A surface that mixes aromatic rings with charges of both signs poses a double problem for an antibody. The rings offer nonpolar area to bury, but any charged group covered along with them loses water and needs a new partner. Such a surface is the site here, on a tail protein from a viral metagenome, possibly a single domain of it.

Target sequence: MVKSVERRYGWETTSFRNKEGVLHNTRGPAIKTDYGGGQWDRTWYASGLRHRAGGPAEENSDGRQWWYTHGKLHRTDGPAVTFPEGNAVGHQFWIDGVPYTKEAFDLQAALMNLQIA

Starting antibody Fv: VH: DVQLQESGPSLVKPSQTLSLTCSVTGDYIGSPPWSWIRKFPGNRLEYMGYVVSKKNKYYNPSLKSRISITRDTSKNQYYLDLNSVTTEDTATYYCANFFLEYWGQGTLVTVSA VL: DIVLTQSPATLSVTPGNSVSLSCRASQSVGKYLHWYQQKSHESPRLLIKYASTLESGIPSRFSGSGSGTDFTLSINSVETEDFGMYFCQQDETENMTFGGGTKLEIK

The predicted pose of the binder on its target:
């Protein structure tokens, strides 16, 4: 509930914290920095843990996207870690903090995304 | 895990350009900023500068006419060029993220005739 | 440049005793003062950020205090693995600077 704005280096960082003093925002990123020149990054938190439903919990202006649920890298419908420019390491697949090969991910994600027979 | 590794020559002659590469794994180098630091004999540390983008950089004023920090996001690498070196530039060079939480192992560069 | 002056330059201690290391800034850096450990042939390791926040994975025997110009790193009950160099660093401005270091050595 507490908003803070900090200006250093010509950058502007906005943060939101709950009563316990940890990063928290249910309506948007809990921390974001504007570096100027069209460069920025944003991170979503719920009660001090990186978390965002339906989108990446870390993203930047260049298209870096990292998906977290309750503090753990997690995504069942695609790679939890993506790099915008075809990084040589490639995208990474994570479910509940556990890394997977593409092949193992496809099997595990299919099993986890089944809900009703 | 974020990992950084410096690479480049260990010996450079005076008046030449010192050129180093930082290779980053486990994170994307575009944003936030990525830094270069050096440690002289005698344990003195000097912050050299950072790069965010082509237009968004910082260089230590003591080095500004000689230093260039650049990046290649397709290789996930960023670079240090230090022109017109002297023996005073002999140091261990480190790459690090902006908040200096993750450091490379360091590479000793000796400037000697 | 903001000059960080660390004292003492060398501190000899018997394991099990507690120590305090000083860092004084030439002008206020607010809370933007950080502490690092560097052992021989290793890279610096962040211990304390923002004067007093313990970095994840750092033992609780380390603590930091101070604001403005006077800062202290405390090690309660020094262990043999704690010997090495300690540096303070400020990032109040992007012209970041480091202290000259304190060497912690076995007595």
């Amino acid at each position: 509930m507490v908003k803070s704005v900090e200006r250093r280096y010509g950058w502007e960082t906005t943060s939101f914290r709950n009563k316990e003093g940890v990063l928290h925002n249910t309506r948007g990123p809990a921390i974001k920095t504007d570096y100027g020149g069209g460069q920025w990054d944003r991170t979503w938190y719920a009660s001090g843990l990186r978390h965002r439903a339906g989108g990446p919990a870390e993203e930047n202006s260049d298209g870096r996207q990292w998906w977290y649920t309750h503090g753990k890298l997690h995504r069942t419908d695609g790679p939890a870690v993506t790099f915008p420019e075809g990084n040589a390491v490639g995208h990474q697949f994570w479910i509940d903090g556990v890394p997977y090969t593409k092949e193992a991910f496809d099997l595990q994600a299919a099993l986890m995304n089944l809900q009703i027979a | 895990d974020v990992q950084l590794q410096e690479s480049g020559p260990s010996l450079v002659k005076p008046s030449q350009t010192l050129s180093l590469t930082c290779s980053v794994t486990g994170d994307y180098i575009g944003s936030p900023p990525w830094s270069w630091i050096r440690k002289f004999p005698g344990n003195r540390l000097e912050y050299m500068g950072y790069v965010v983008s082509k237009k968004n950089k910082y260089y230590n004023p003591s080095l500004k006419s000689r230093i260039s920090i650049t990046r290649d996001t397709s290789k996930n690498q960023y670079y240090l060029d230090l022109n017109s070196v002297t023996t005073e530039d002999t140091a261990t060079y480190y790459c690090a993220n902006f908040f200096l939480e993750y450091w490379g192992q360091g590479t000793l560069v000796t400037v000697s005739a | 440049d903001i000059v960080l002056t660390q004292s003492p330059a060398t501190l000899s201690v018997t394991p099990g005793n507690s120590v305090s290391l000083s860092c004084r800034a030439s002008q206020s850096v607010g809370k933007y003062l950080h502490w690092y450990q560097q052992k021989s042939h290793e890279s610096p390791r962040l211990l304390i950020k923002y004067a007093s926040t313990l970095e994840s994975g750092i033992p609780s025997r380390f603590s930091g205090s101070g604001s403005g110009t006077d800062f202290t790193l405390s090690i309660n009950s020094v262990e043999t693995e704690d010997f090495g160099m300690y540096f303070c660093q400020q990032d109040e401005t992007e012209n970041m600077t480091f202290g000259g270091g304190t060497k912690l050595e076995i007595k």

Structures and outcomes alike reflect how a prediction model sees the interface, and none is a laboratory measurement. Numbering runs sequentially along each chain, and antibody residues are labeled heavy or light. Each mutant is made from, and compared with, the best design so far, called the working design.

The first mutant has threonine in place of heavy Tyr28, tryptophan in place of heavy Phe98 and leucine in place of light Glu92. It is far less likely to bind, by the model, and is set aside. Heavy Tyr28 originally lies against target Asp62, Arg64, Phe83 and Pro84, heavy Phe98 meets target Tyr9 and Trp11, and light Glu92 is peripheral. Threonine could hardly cover as much as tyrosine, but the mutant has no reliable pose, and the blame cannot be divided.

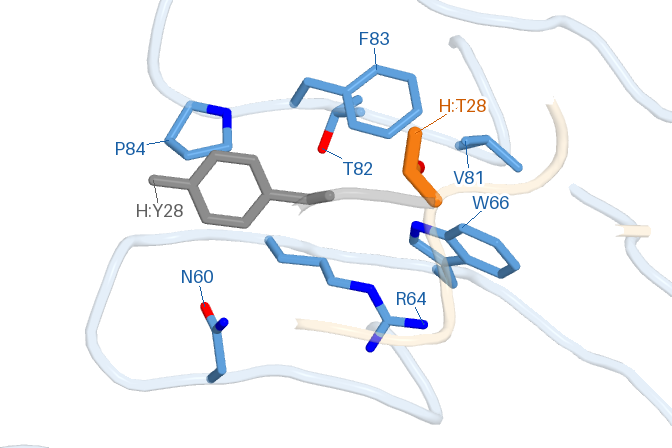
Threonine in place of heavy Tyr28, laid onto the earlier pose near target Arg64, Phe83 and Pro84, with the old side chain gray, the new one orange and target residues blue. The close-ups each come from a single predicted structure, whose polar contacts are dashed; only those that persist from model to model count as bonds in the text.

Glycine in place of heavy Ser31, in CDR-H1, is predicted to be damaging. Serine rests against target Asn60, whereas glycine only grazes that residue and its neighbors. Heavy Gly30 gains a backbone hydrogen bond to target Asn60, but this apparently does not repay the lost packing and the extra flexibility of consecutive glycines.

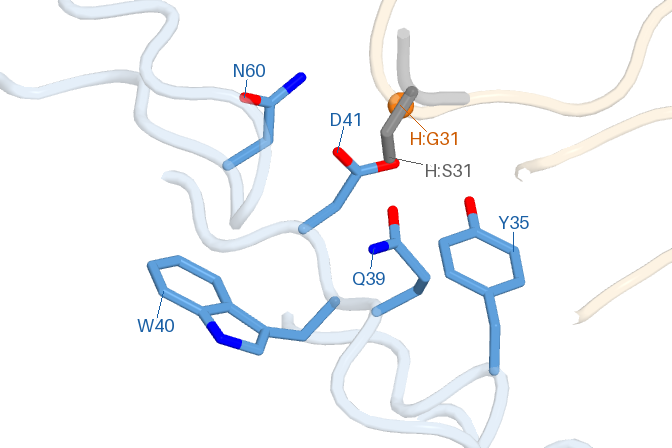
Glycine in place of heavy Ser31, with target Tyr35, Asp41 and Asn60.

Methionine in place of heavy Ser31 is predicted to be tolerated, with no clear gain. It keeps the contact with target Asn60 and reaches Asp41, while heavy Val52 meets target Trp11. However, heavy Arg71 now lies near the like charge of target Arg64, which may cancel any benefit. Serine stays.

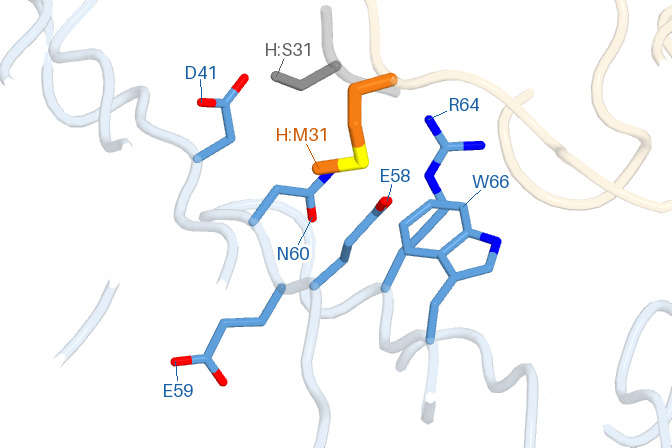
Methionine in place of heavy Ser31, with the old binder laid onto the new pose beside target Asp41, Asn60 and Arg64.

The next mutant combines tryptophan in place of heavy Tyr50, arginine in place of heavy Phe98 and proline in place of light Tyr32. The combination is predicted to be severely damaging and is dropped. Both original heavy-chain rings lean on target Trp11, while light Tyr32 hydrogen-bonds to target Glu6 and lies along Arg8. Proline cannot make that bond, and arginine brings charge to an aromatic patch. With no dependable pose, these remain possible causes only.

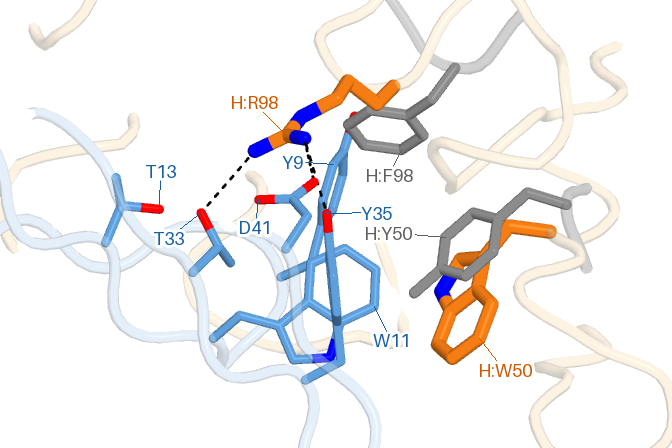
Arginine in place of heavy Phe98 and tryptophan in place of heavy Tyr50, with target Tyr9, Trp11 and Tyr35.

A mutant with phenylalanine in place of heavy Gly26, isoleucine in place of heavy Val52 and valine in place of heavy Phe98 is more likely to bind, by the model. The antibody shifts on the target. Heavy Phe26 reaches target Gln92 and Trp94, where glycine only brushed Trp66. In CDR-H2, heavy Ile52 keeps valine's contact with target Gln39 and adds Trp11 and Tyr35. In CDR-H3, heavy Val98 gives up target Tyr9, keeps Trp11 and gains Tyr35. Branched aliphatic groups plausibly fit well against these rings, although no one replacement can take the credit. All three enter the working design.

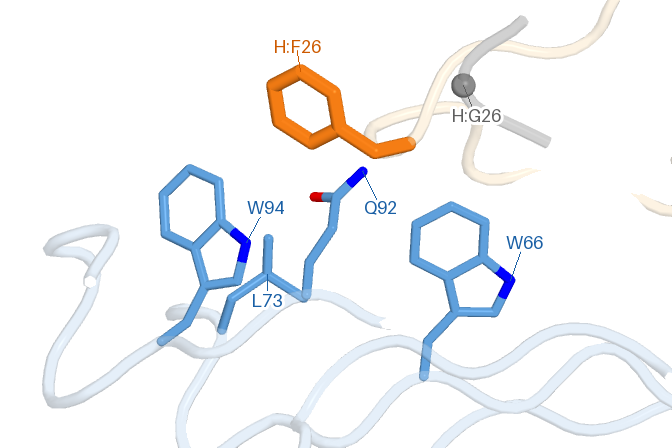
Phenylalanine in place of heavy Gly26, with target Trp66, Gln92 and Trp94.

With threonine in place of heavy Tyr50, the predicted damage is severe, and no trustworthy pose remains. The tyrosine packs against target Trp11, which a short, branched alcohol probably cannot reach. Because this replacement stands alone, it supports keeping the tyrosine, though the earlier failure involving tryptophan leaves open whether another ring would serve.

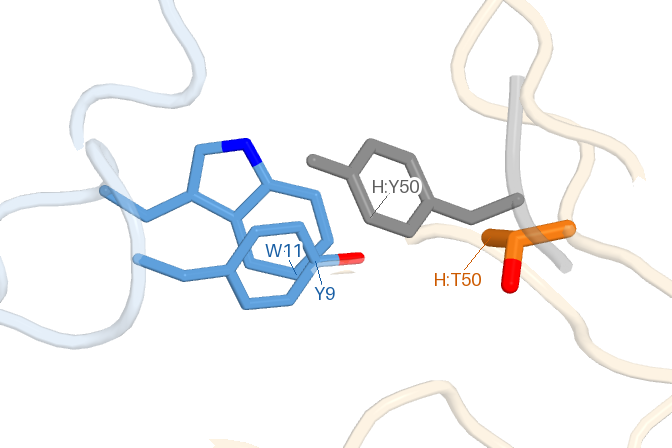
Threonine in place of heavy Tyr50, with target Tyr9 and Trp11.

Lysine in place of heavy Pro32 is predicted to be advantageous. Proline makes only glancing contact with target Asp41, Asn60 and Asp62, whereas lysine forms a salt bridge with Asp41. Pairing that carboxylate seems to outweigh the nearby positive charge of target Arg64. The pose shifts again: heavy Asp27 pairs with target Arg64, as it did at the start, and heavy Tyr28 regains target Asp62 and Phe83. Heavy Phe26 leaves target Gln92 and Trp94, so those contacts appear dispensable. The lysine is carried forward.

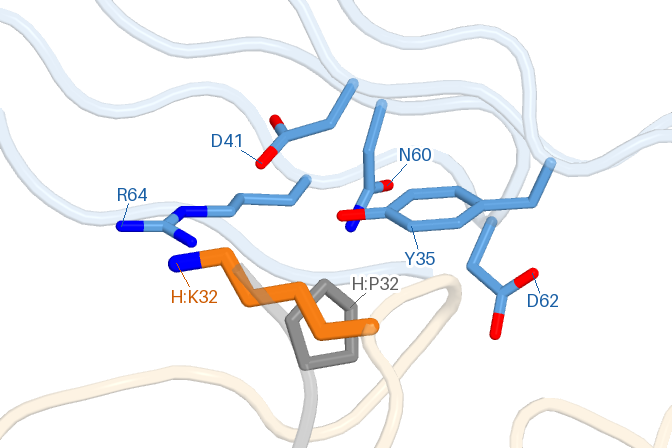
Lysine in place of heavy Pro32, with target Asp41, Asp62 and Arg64.

Next door, valine in place of heavy Pro33 makes the antibody much less likely to bind, by the model. Both residues contact target Trp11 and Tyr35, so the local packing does not explain the result. The losses lie elsewhere in the loop, where heavy Asp27 gives up its salt bridge and heavy Ser31 its hydrogen bonds to target Ser61 and Asp62. Proline, whose ring restricts the backbone, may hold CDR-H1 in shape for these interactions, and it stays.

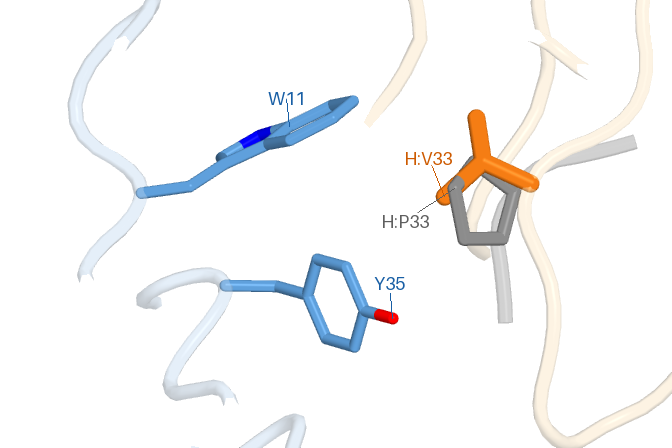
Valine in place of heavy Pro33, with target Trp11 and Tyr35.

Proline in place of heavy Phe99 is predicted to be advantageous and joins the working design. Phenylalanine only skims target Arg8, and proline has no persistent target contact. Elsewhere, heavy Lys32 settles against target Tyr35 and heavy Ser31 stops packing on target Asn60. These small changes do not readily explain the gain, which might come from a stiffer CDR-H3.

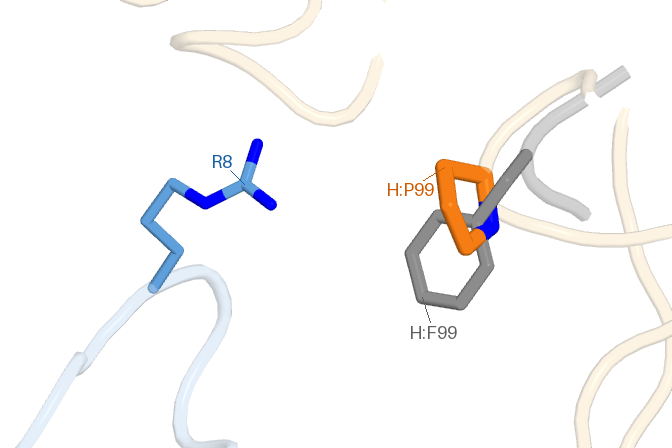
Proline in place of heavy Phe99, with target Arg8.

Tyrosine in place of light Glu92 leaves the antibody about as likely to bind, by the model. Glutamate is at the fringe of target Arg8 and Tyr9, and tyrosine merely grazes Tyr9. This CDR-L3 position seems too remote for either a charge or a ring to matter, and glutamate is retained.

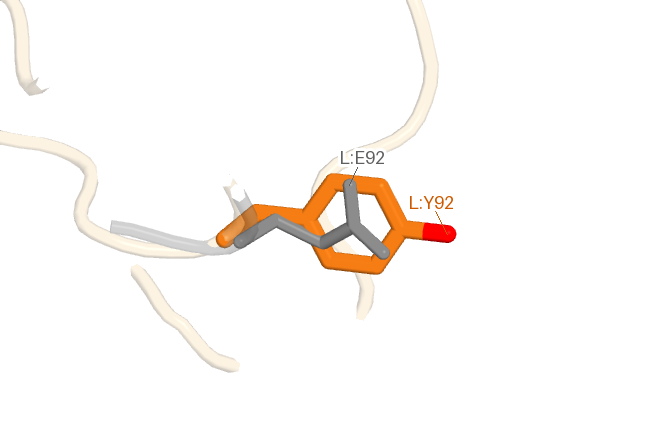
Tyrosine in place of light Glu92, with no target residue near enough to be drawn.

Glutamate in place of heavy Asp27 is predicted to be damaging, although it preserves the charge. Aspartate pairs with target Arg64, but glutamate loses that bridge and only brushes target Trp66. Heavy Tyr28 also loses target Pro84, and heavy Lys32 loses target Tyr35. One extra methylene apparently misplaces the carboxylate, so aspartate remains.

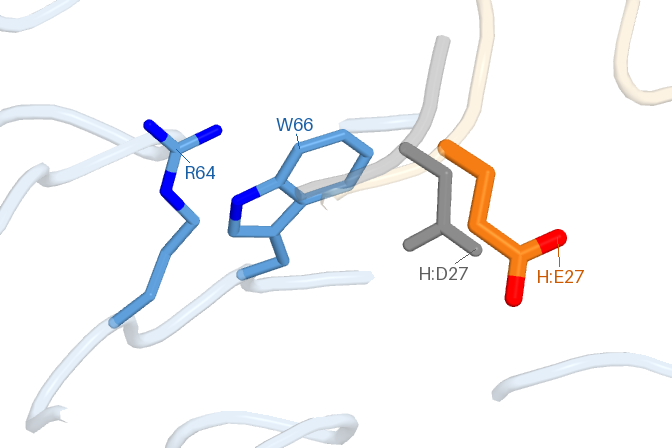
Glutamate in place of heavy Asp27, with target Arg64 and Trp66.

Arginine in place of heavy Ser31 gives a mutant that is far less likely to bind, by the model, and has no credible pose. In the working design, serine touches target Gln39 and hydrogen-bonds to Ser61 and Asp62. Size alone is a doubtful explanation, since methionine was tolerated in the starting design. A bulky cation beside heavy Lys32 may be harder to accommodate, even with acidic target residues nearby.

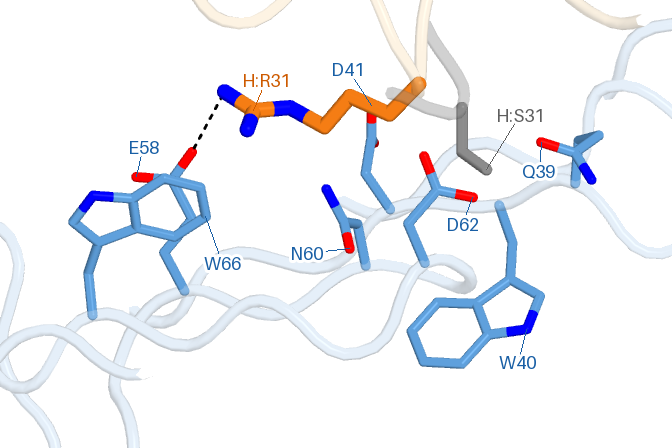
Arginine in place of heavy Ser31, with target Gln39, Asp41, Asn60 and Asp62.

Another mutant carries tyrosine in place of heavy Pro33, tryptophan in place of heavy Ile52 and valine in place of light Glu94. Severe damage is predicted, with no reliable pose, and none is kept. Both original heavy residues fit against target Trp11 and Tyr35, while light Glu94 rests on target Tyr9. Two large rings could crowd this patch, and losing the proline was already costly alone, but the contributions cannot be separated.

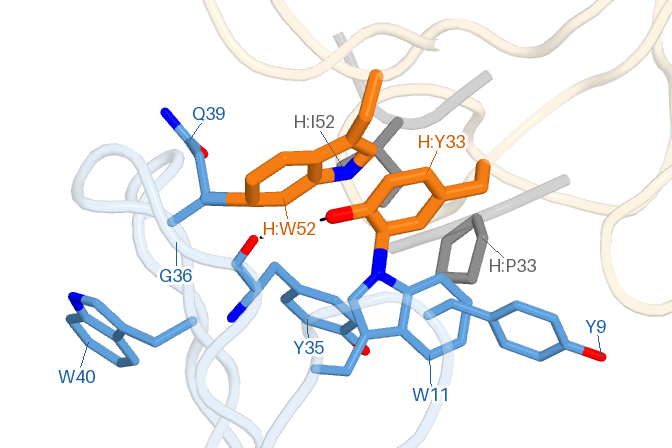
Tryptophan in place of heavy Ile52 and tyrosine in place of heavy Pro33, with target Trp11, Tyr35 and Gln39.

By the model, proline in place of heavy Tyr28 leaves the antibody much less likely to bind. Tyrosine spans target Asn60, Asp62, Arg64, Phe83 and Pro84 and hydrogen-bonds to Asp62. Proline only grazes target Glu58 and Tyr68, and heavy Gly30 and Ser31 lose their hydrogen bonds to target Asn60 and Ser61, respectively. The broad ring with its polar tip appears to anchor the loop, and it is retained.

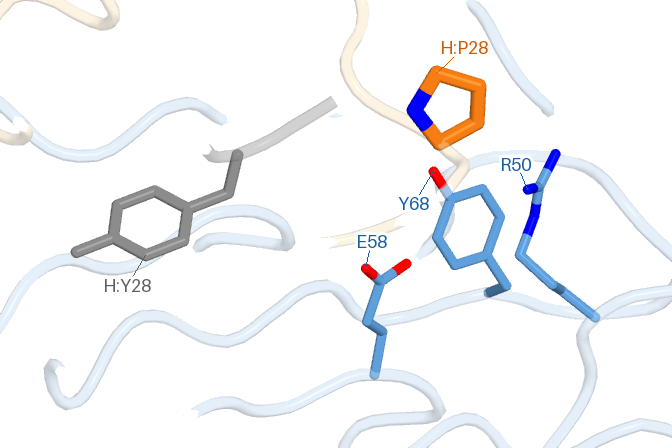
Proline in place of heavy Tyr28, with the old binder laid onto the new pose near target Arg50, Glu58 and Tyr68.

Proline in place of heavy Asp27 is predicted to be damaging. The pose shifts, and proline makes a backbone hydrogen bond to target Trp66 and packs against Leu73, Val81 and Trp94. These new contacts apparently cannot offset losing the salt bridge to target Arg64 and the hold of heavy Tyr28 on target Asn60 and Asp62. As with glutamate, breaking the ion pair accompanies a poorer prediction.

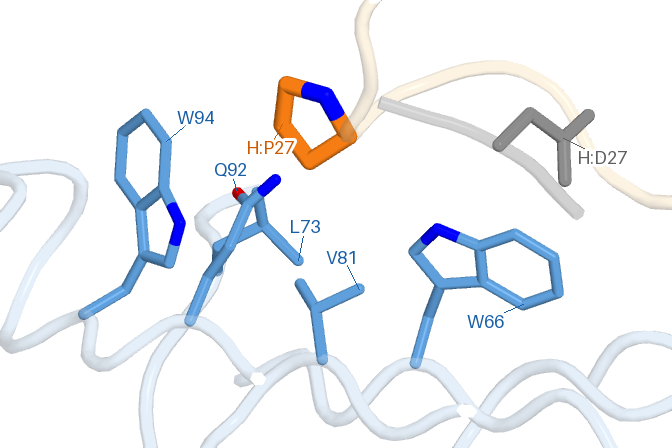
Proline in place of heavy Asp27, with the old binder laid onto the new pose beside target Trp66, Leu73, Val81 and Trp94.

The best design overall therefore carries heavy Phe26, Lys32, Ile52, Val98 and Pro99, with the light chain unchanged. Its interface is confidently predicted, and it is far more likely to bind, by the model, than the starting antibody.

Final design: VH: DVQLQESGPSLVKPSQTLSLTCSVTFDYIGSKPWSWIRKFPGNRLEYMGYVISKKNKYYNPSLKSRISITRDTSKNQYYLDLNSVTTEDTATYYCANVPLEYWGQGTLVTVSA VL: DIVLTQSPATLSVTPGNSVSLSCRASQSVGKYLHWYQQKSHESPRLLIKYASTLESGIPSRFSGSGSGTDFTLSINSVETEDFGMYFCQQDETENMTFGGGTKLEIK

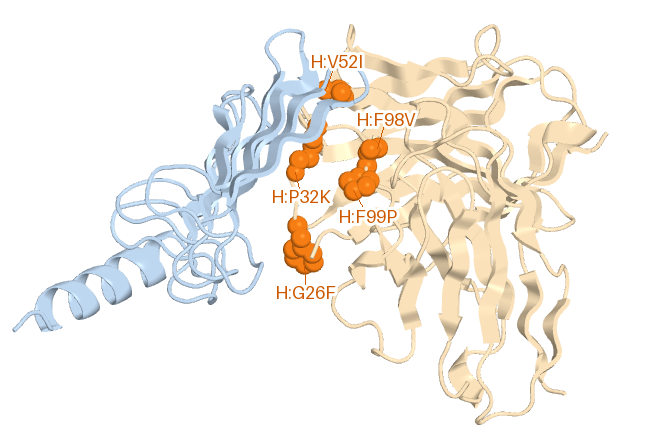
The whole final complex, with the target pale blue, the antibody pale orange and the side chains that differ from the start as orange spheres.

For this target, the predictions favor a CDR-H1 that places its polar groups precisely: a short acid at heavy 27 for target Arg64, a tyrosine at heavy 28 across target Asp62, Phe83 and Pro84, a neutral side chain such as serine at heavy 31, and a lysine at heavy 32 for target Asp41. Around target Trp11 and Tyr35, they favor proline at heavy 33, tyrosine at heavy 50 and, on the evidence of a combined mutant, branched aliphatic residues at heavy 52 and 98. Proline at heavy 99 appears to help indirectly. Light Tyr32, Asp91 and Glu94 cover target Glu6, Arg8 and Tyr9, though none is tested alone. The predictions disfavor lengthening or removing the acid at heavy 27, putting glycine or arginine at heavy 31, shrinking either heavy-chain tyrosine at 28 or 50, and giving up heavy Pro33, even for a residue that makes the same contacts.